The target is a metalloregulator ArsR/SmtB family transcription factor from the Terrabacteria group.

Target sequence: MLPLYLKVMKALGDTSRVRILKMLEHKGELCVCDMINVLALSQPTVSNHLALLKEADLLKDRKEGRWVYYSLNRSANVYGKTLLGQLQEWMNDEPVFIEDRRRLDQMDDSGCALDEEKR

Starting nanobody, numbered sequentially along the chain: QVQLQESGGGLVQAGGSLRLSCAASGSLDGIEAMGWYRQAPGKEREFVAGITYNGRTNYADSVKGRFTISRDNDTVYLQMNSLKPEDTAVYYCAASLRHRGGRLIEPAYWGQGTQVTVSS

The two are predicted to dock like this:
């Protein structure tokens, strides 16, 4: 329990990773290019953040063609489940998270998505 | 696992209304969204409406303003107003571990379907 707890707490100790988690809460799932566009970070930087979050068991992924989509893993462990639930309620009025949600709402499903997902 | 049972289908005159229900049972852990698809004869199954566990909704353009999806505990409803003959289809309840803005992604569970027929 302690090693997993520490892994989760370390994963949450970064502004970009918290932004990723709150974006996924809002949208359900996102591909890497959607996150790059909103975060204004390089692909290697975003990929490193996603790897840390996945190592902490906070994300699940799926592949569709060449694209990888990420979503929250709300049922994997007690620490992640509790903290993701609290993050859903915390800090929603912070300007950075308001702007992230606004940008996500302006994006349609055509980011990294295949043509059939536009429908 | 998860079992989905639809009800409320039937025959209705154009301009009329129907309300579909979908009762979910079994282990619902991990279900992020539930919703409705439909399949008319000779056509592919298409998304109609979805609702997330926290109430966010998404609708296909063809039904916006006429159909309303809602949820009460483990039961999801589709209120269908101003029905048209082109709404005639088998309506399927679906549940998914994933969604995008309330649109279900790769639904893992499906109901048996309920027929909706709209006569002119």
């Amino acid at each position: 329990m302690l090693p997993l707890y520490l892994k989760v707490m370390k994963a949450l100790g970064d502004t970009s990773r918290v932004r990723i988690l709150k974006m996924l809460e809002h949208k359900g799932e996102l591909c890497v290019c959607d996150m790059i566009n909103v975060l204004a970070l390089s692909q290697p930087t975003v990929s490193n953040h996603l790897a840390l979050l996945k190592e902490a068991d906070l994300l699940k992924d799926r592949k569709e063609g060449r694209w990888v989509y990420y979503s929250l893993n709300r049922s994997a462990n007690v620490y992640g489940k509790t903290l993701l639930g609290q993050l859903q309620e915390w800090m929603n009025d912070e300007p950075v998270f308001i702007e992230d949600r606004r940008r996500l709402d302006q994006m349609d499903d055509s980011g990294c998505a295949l043509d059939e997902e536009k429908r | 696992q998860v079992q989905l049972q639809e009800s409320g289908g039937g025959l209705v005159q154009a301009g009329g209304s129907l309300r579909l229900s979908c009762a979910a049972s079994g282990s619902l852990d991990g279900i992020e969204a539930m919703g409705w698809y439909r399949q008319a004869p000779g056509k592919e199954r298409e998304f109609v409406a979805g609702i997330t566990y926290n109430g966010r909704t998404n609708y296909a353009d063809s039904v916006k303003g006429r159909f309303t999806i809602s949820r009460d505990n483990d039961t999801v409803y589709l209120q269908m107003n101003s029905l048209k003959p082109e709404d005639t289809a088998v309506y399927y309840c679906a549940a998914s571990l994933r969604h995008r803005g309330g649109r279900l992604i790769e639904p893992a569970y499906w109901g048996q379907g309920t027929q909706v027929t709209v006569s002119s």

Every structure and binding effect here is a model's prediction, and experiments might show something different.

We begin in the nanobody's CDR3 with the swap Arg98Lys. The arginine lies against the target's Lys60 and Arg62 and hydrogen-bonds to Ser71 and the backbone of Asp61. This candidate is a poorer predicted binder than the starting design, which stays the current lead. It has no reliable bound structure. Lysine probably keeps an awkward charge beside two basic residues while offering less hydrogen bonding.

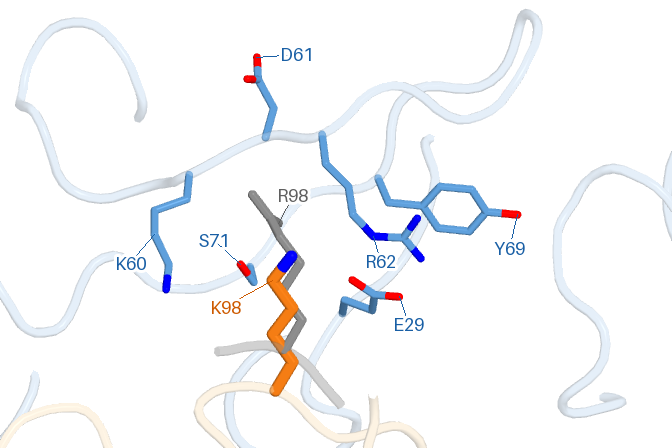
Arg98Lys near target Lys60, Asp61, Arg62 and Ser71, with the old side chain gray, the new one orange and target residues blue. In every panel, a dashed line is a polar contact in that particular model; only those that persist from model to model count as bonds in the text.

Next door is Leu97Glu, where the leucine's backbone hydrogen-bonds to the target's Lys60. The candidate outperforms the start in silico and becomes the current lead. The backbone bond persists, and the binder's Asp29 now rests against target Ser75. An acid may suit this basic neighborhood, but no new salt bridge appears at position 97 to explain the gain.

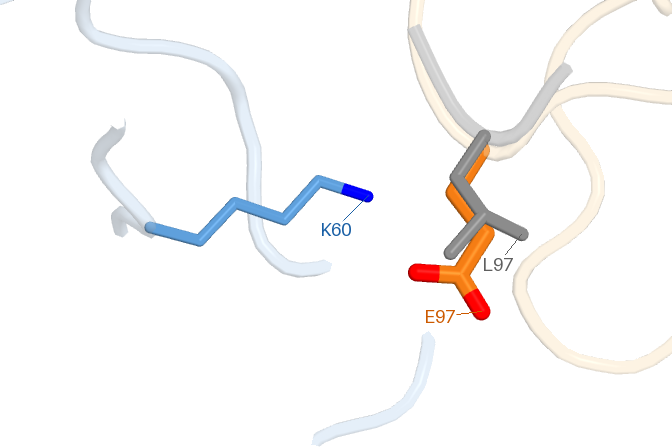
Leu97Glu beside target Lys60.

Now take Arg98Tyr. In the current lead, the arginine still leans on target Lys60 and Arg62 and bonds to the Asp61 backbone. The result is a far better predicted binder, and we carry it forward. Tyrosine keeps both packing contacts, although the Asp61 bond goes, as does a backbone bond from binder His99 to target Glu29. A neutral ring likely supplies the packing without the repulsion that arginine or lysine would bring.

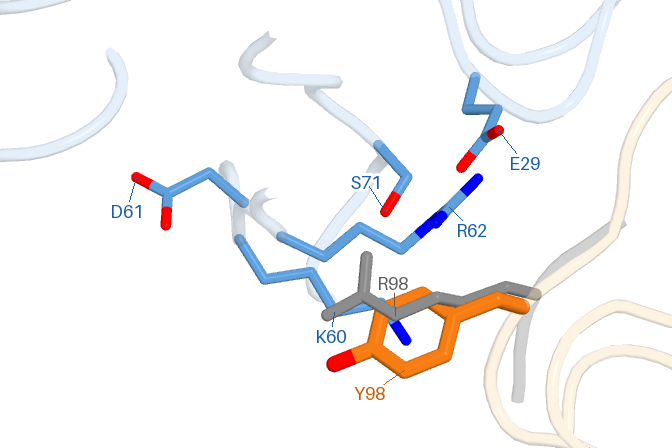
Arg98Tyr among target Lys60, Asp61 and Arg62.

In CDR1, Glu32Asp shortens an acid that forms a salt bridge with the target's Arg74. Predicted binding is about the same, so the current lead stays. Aspartate pairs with both Arg74 and Lys60, and the backbone of binder Ile31 bonds to Arg74. Meanwhile, binder Tyr53 loses its hydrogen bond to Arg74 and its hold on target Gln88. The gains and losses may simply cancel.

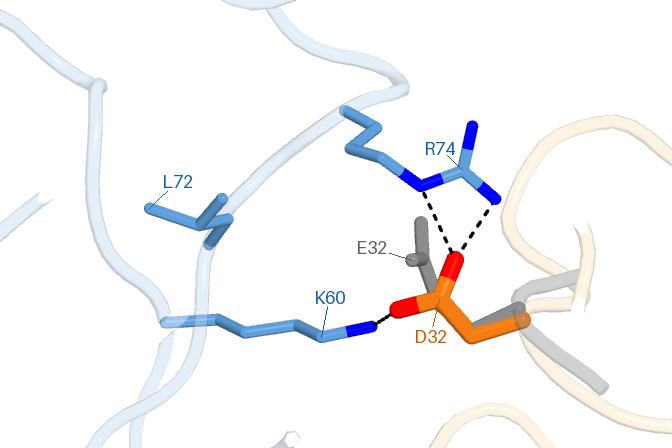
Glu32Asp with target Lys60 and Arg74.

Back in CDR3, we have Arg100Tyr. This arginine sits against the target's Glu29 and Tyr69 and forms salt bridges with Glu29 and Glu64, despite having Arg62 close by. The candidate underperforms badly in silico and is set aside. No dependable binding position emerges, plausibly because a neutral ring cannot pair with the two glutamates.

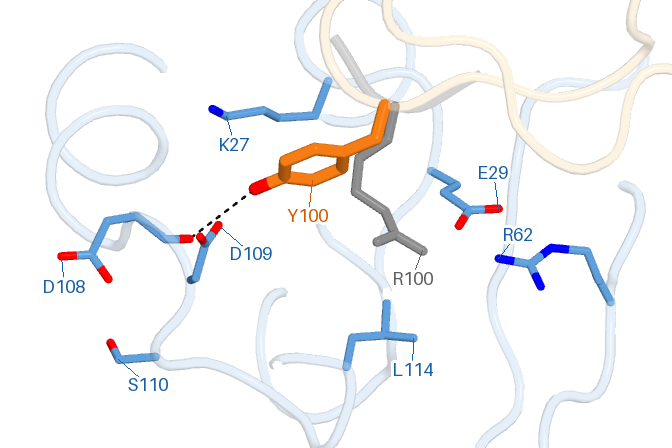
Arg100Tyr near target Lys27, Glu29 and Arg62.

Tyr53Ser changes a CDR2 residue that both packs against and hydrogen-bonds to the target's Arg74 and Gln88. Binding is predicted to be much worse, and we keep the tyrosine. The model cannot place this variant with confidence. Serine retains a hydroxyl, but presumably lacks the reach and surface to cover Arg74.

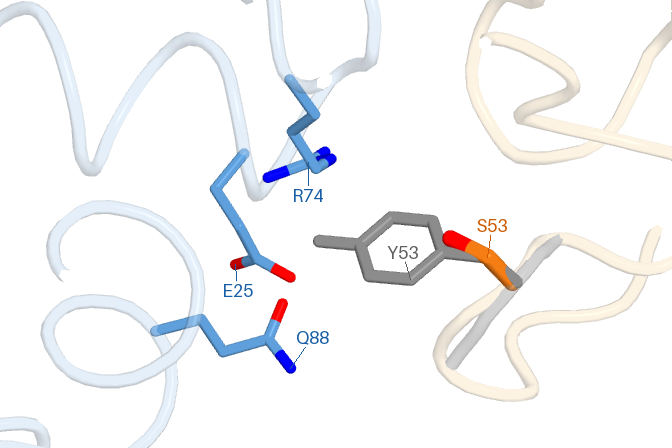
Tyr53Ser, laid onto the earlier design's pose, with target Glu25, Arg74 and Gln88.

Arg100Asn puts a small amide in place of the arginine that bridges target Glu29 and Glu64. It is a much poorer predicted binder than the current lead and goes no further. Asparagine only grazes target Lys27 and Glu29. Polarity alone seems insufficient at a site that arginine serves with both length and charge.

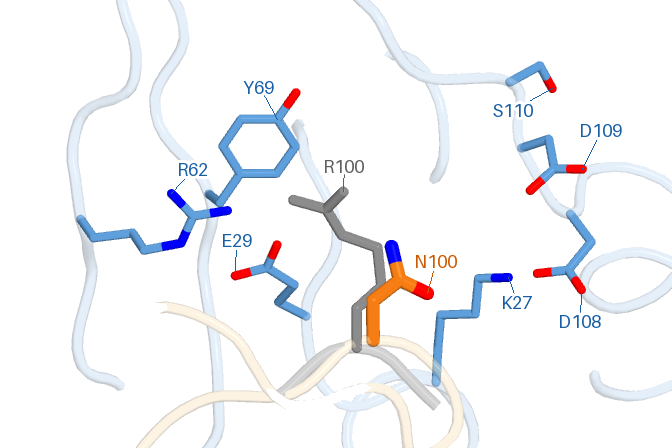
Arg100Asn near target Lys27, Glu29, Arg62 and Tyr69.

With Ile105Phe, we enlarge a CDR3 side chain that touches the target's Glu29 and Arg62. This one is predicted to bind worse, so isoleucine stays. Phenylalanine contacts only Arg62. Elsewhere, binder His99 regains its backbone bond to Glu29, while Tyr53 stops packing on target Gln88. The flat ring may fit beside Glu29 less well than a compact, branched chain.

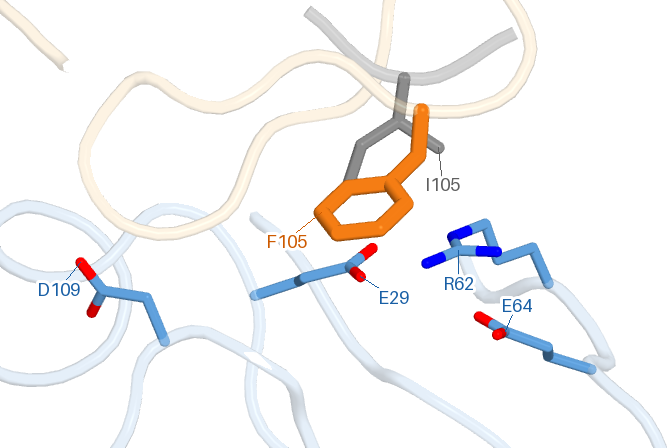
Ile105Phe with target Glu29 and Arg62.

Two swaps come together in Asp29Tyr/Arg100Leu. The binder's Asp29, in CDR1, touches target Ser75 and forms a salt bridge with Lys81, while Arg100 holds the two target glutamates. In silico, the pair underperforms by a wide margin and is dropped. There is no trustworthy complex to inspect. Losing Arg100's charge fits the earlier results, but we cannot separate the two effects.

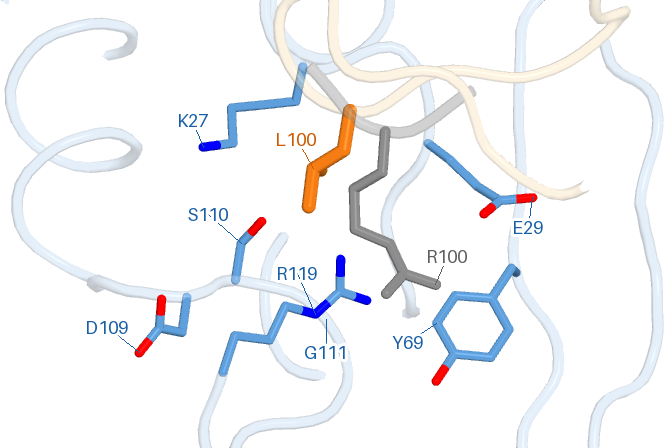
Arg100Leu near target Lys27, Glu29 and Tyr69.

His99Phe exchanges one ring for another where CDR3 rests on Gly28, in a target loop. The candidate is predicted to bind far worse, leaving the current lead in place. Its binding position is uncertain. A glycine lets a partner come very close to the backbone, so the larger, nonpolar ring may fit poorly, though the contacts do not settle this.

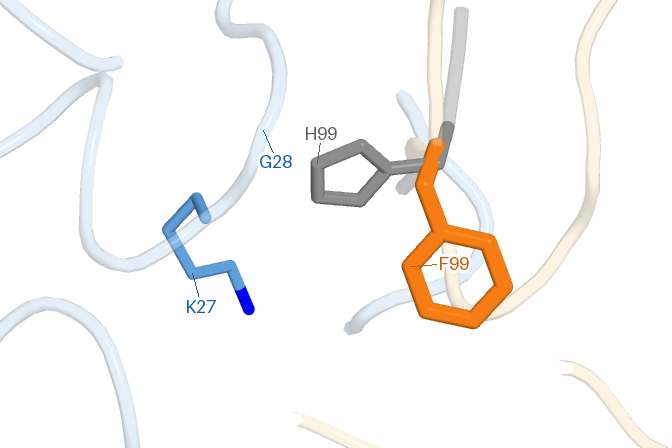
His99Phe, laid onto the earlier design's pose, beside target Lys27 and Gly28.

Asp29Asn neutralizes the binder residue that touches target Ser75 and pairs with Lys81. It performs about as well as the current lead in silico and is not adopted. Asparagine keeps the Ser75 contact and gives up the salt bridge, which suggests that this charge pair contributes little.

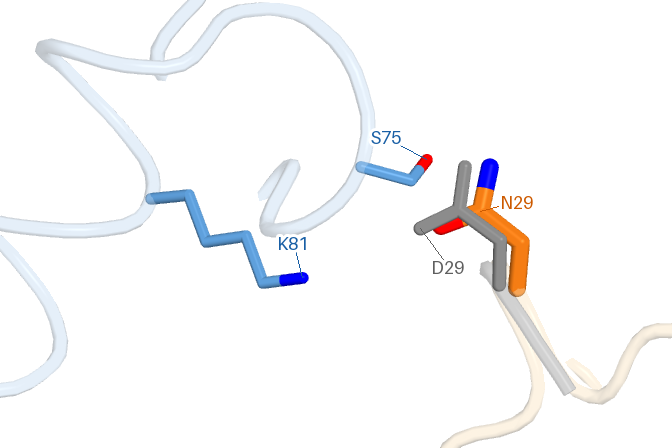
Asp29Asn with target Ser75 and Lys81.

Now consider Met34Thr/Gly101Tyr. Met34, in CDR1, has no lasting contact with the target, and Gly101, in CDR3, makes a backbone-to-backbone hydrogen bond with target Lys27. Together the swaps give a better predicted binder, our new current lead. Thr34 also makes no steady contact. Tyr101 keeps the backbone bond, lies against target His26 and Lys27, and hydrogen-bonds to Asp105 and the Leu104 backbone. Binder Ile105 lets go of target Arg62. The ring's added contacts offer a plausible explanation, but neither swap is tested alone.

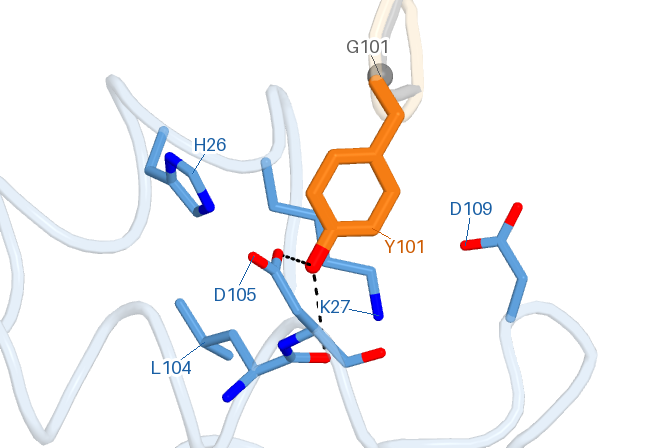
Gly101Tyr among target His26, Lys27, Leu104 and Asp105.

On this new background we revisit Arg100Tyr, with the arginine still bridging target Glu29 and Glu64. Once more the candidate is a far poorer predicted binder, and arginine stays. The model again finds no convincing placement, so the added contacts next door apparently cannot replace those salt bridges.

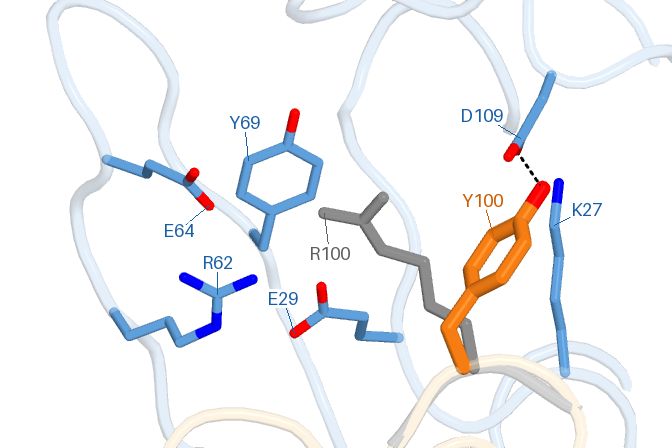
Arg100Tyr with target Glu29, Arg62, Glu64 and Tyr69.

Asn54Asp adds a charge to a CDR2 residue that hydrogen-bonds to the target's Glu25. Predicted binding hardly changes, and the current lead stands. Aspartate sits near the like charge of Glu25, but touches and bonds to target Gln88. Binder Arg56 trades a bond to target His26 for one to the Glu25 backbone, and Ile105 regains target Arg62. These adjustments may offset the repulsion.

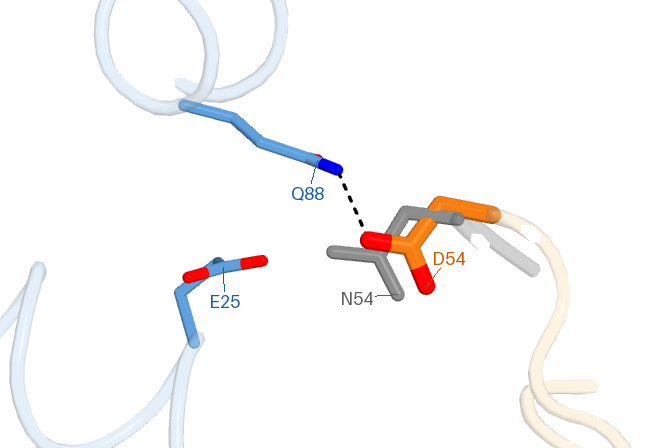
Asn54Asp with target Glu25 and Gln88.

Also in CDR2, Arg56Lys replaces an arginine that hydrogen-bonds to both the side chain and backbone of target His26. The candidate is level with the current lead in silico, so we keep arginine. Lysine preserves both bonds and adds a salt bridge to target Glu25, while binder Ile105 again touches Arg62. Either long, basic donor seems to serve.

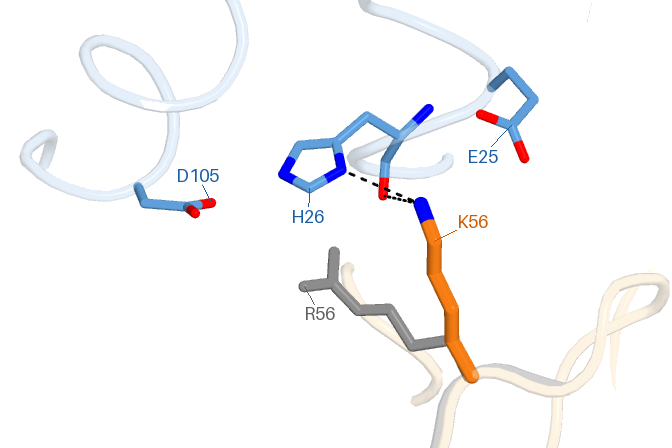
Arg56Lys near target Glu25, His26 and Asp105.

Arg100Tyr/Glu106Leu changes two charged CDR3 residues: Arg100, paired with target Glu29 and Glu64, and Glu106, paired with target Arg62. This combination is predicted to bind much worse and is discarded. Tyr100 lies against target Lys27 and bonds to Asp109, while Leu106 scarcely reaches Arg62. The lost salt bridges are the likely cause, but Arg100Tyr is so costly alone that we learn little about Glu106.

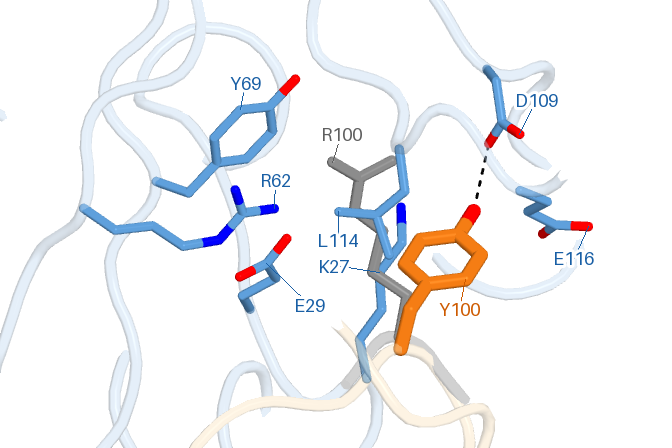
Arg100Tyr near target Lys27, Glu29 and Asp109.

In Tyr53Arg/Ile105Phe, the outgoing tyrosine packs against target Arg74 and the isoleucine against target Glu29. The candidate underperforms the current lead in silico and is not kept. Arg53 still touches Arg74, now with a like charge, and Phe105 contacts Arg62 instead of Glu29. Binder Glu32 loses its packing on Arg74, although Glu97, His99 and Arg100 gain contacts with target Lys60, Glu29 and Lys27, respectively. Repulsion may contribute, but Ile105Phe was already unfavorable alone.

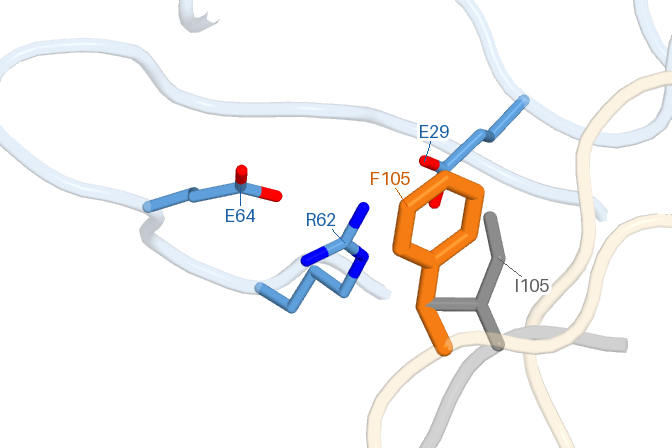
Ile105Phe with target Glu29, Arg62 and Glu64.

Tyr101Thr/Ile105Trp shrinks one CDR3 side chain and enlarges another. Tyr101 reaches target His26, Lys27, Leu104 and Asp105, while binder Ile105 rests on Glu29. We get a far poorer predicted binder, and the current lead holds. Of the tyrosine's partners, threonine keeps only Lys27. Tryptophan, like phenylalanine, touches Arg62 rather than Glu29, and binder Tyr53 gains a bond to target Glu25. Both the lost reach and the added bulk could matter.

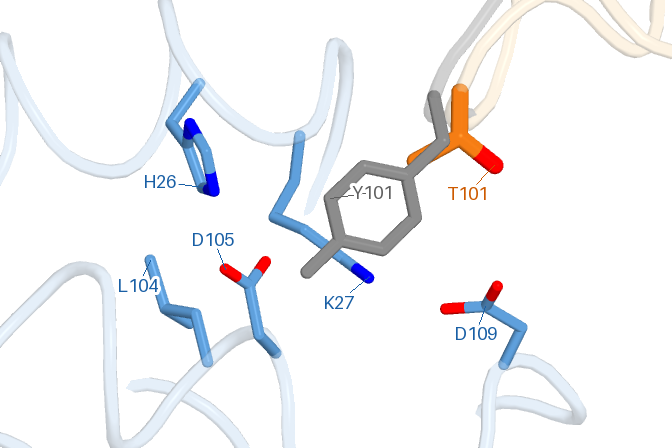
Tyr101Thr near target His26, Lys27, Leu104 and Asp105.

The best design overall is therefore Met34Thr/Leu97Glu/Arg98Tyr/Gly101Tyr. It is predicted to bind far better than the starting nanobody, with a confidently modelled interface.

Final sequence: QVQLQESGGGLVQAGGSLRLSCAASGSLDGIEATGWYRQAPGKEREFVAGITYNGRTNYADSVKGRFTISRDNDTVYLQMNSLKPEDTAVYYCAASEYHRYGRLIEPAYWGQGTQVTVSS

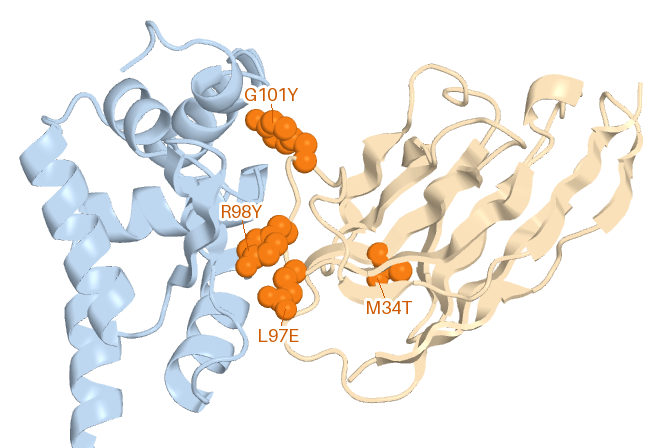
The whole final complex, with the target pale blue, the binder pale orange and side chains that differ from the start as orange spheres.

So what does this target want? The predictions favor an interface carried mainly by CDR3, with charges matched locally. Binder position 100 calls for a long, positive arginine that reaches target Glu29 and Glu64. Just two residues away, position 98 prefers a neutral tyrosine against target Lys60 and Arg62, and glutamate is favored over leucine at 97. Histidine suits 99, against target Gly28, and compact isoleucine suits 105. Tyrosine at 101 links two target helices, though its predicted benefit comes bundled with Thr34. Glu106 pairs with target Arg62, but is never varied alone.

Outside CDR3, the predictions favor tyrosine at binder position 53, covering target Arg74, and accept either acid at 32 beside it. They also tolerate asparagine or aspartate at 29 and 54, and arginine or lysine at 56. They argue against a positive charge at 98, a neutral residue at 100, a small side chain at 53, phenylalanine at 99 and a bulky ring at 105.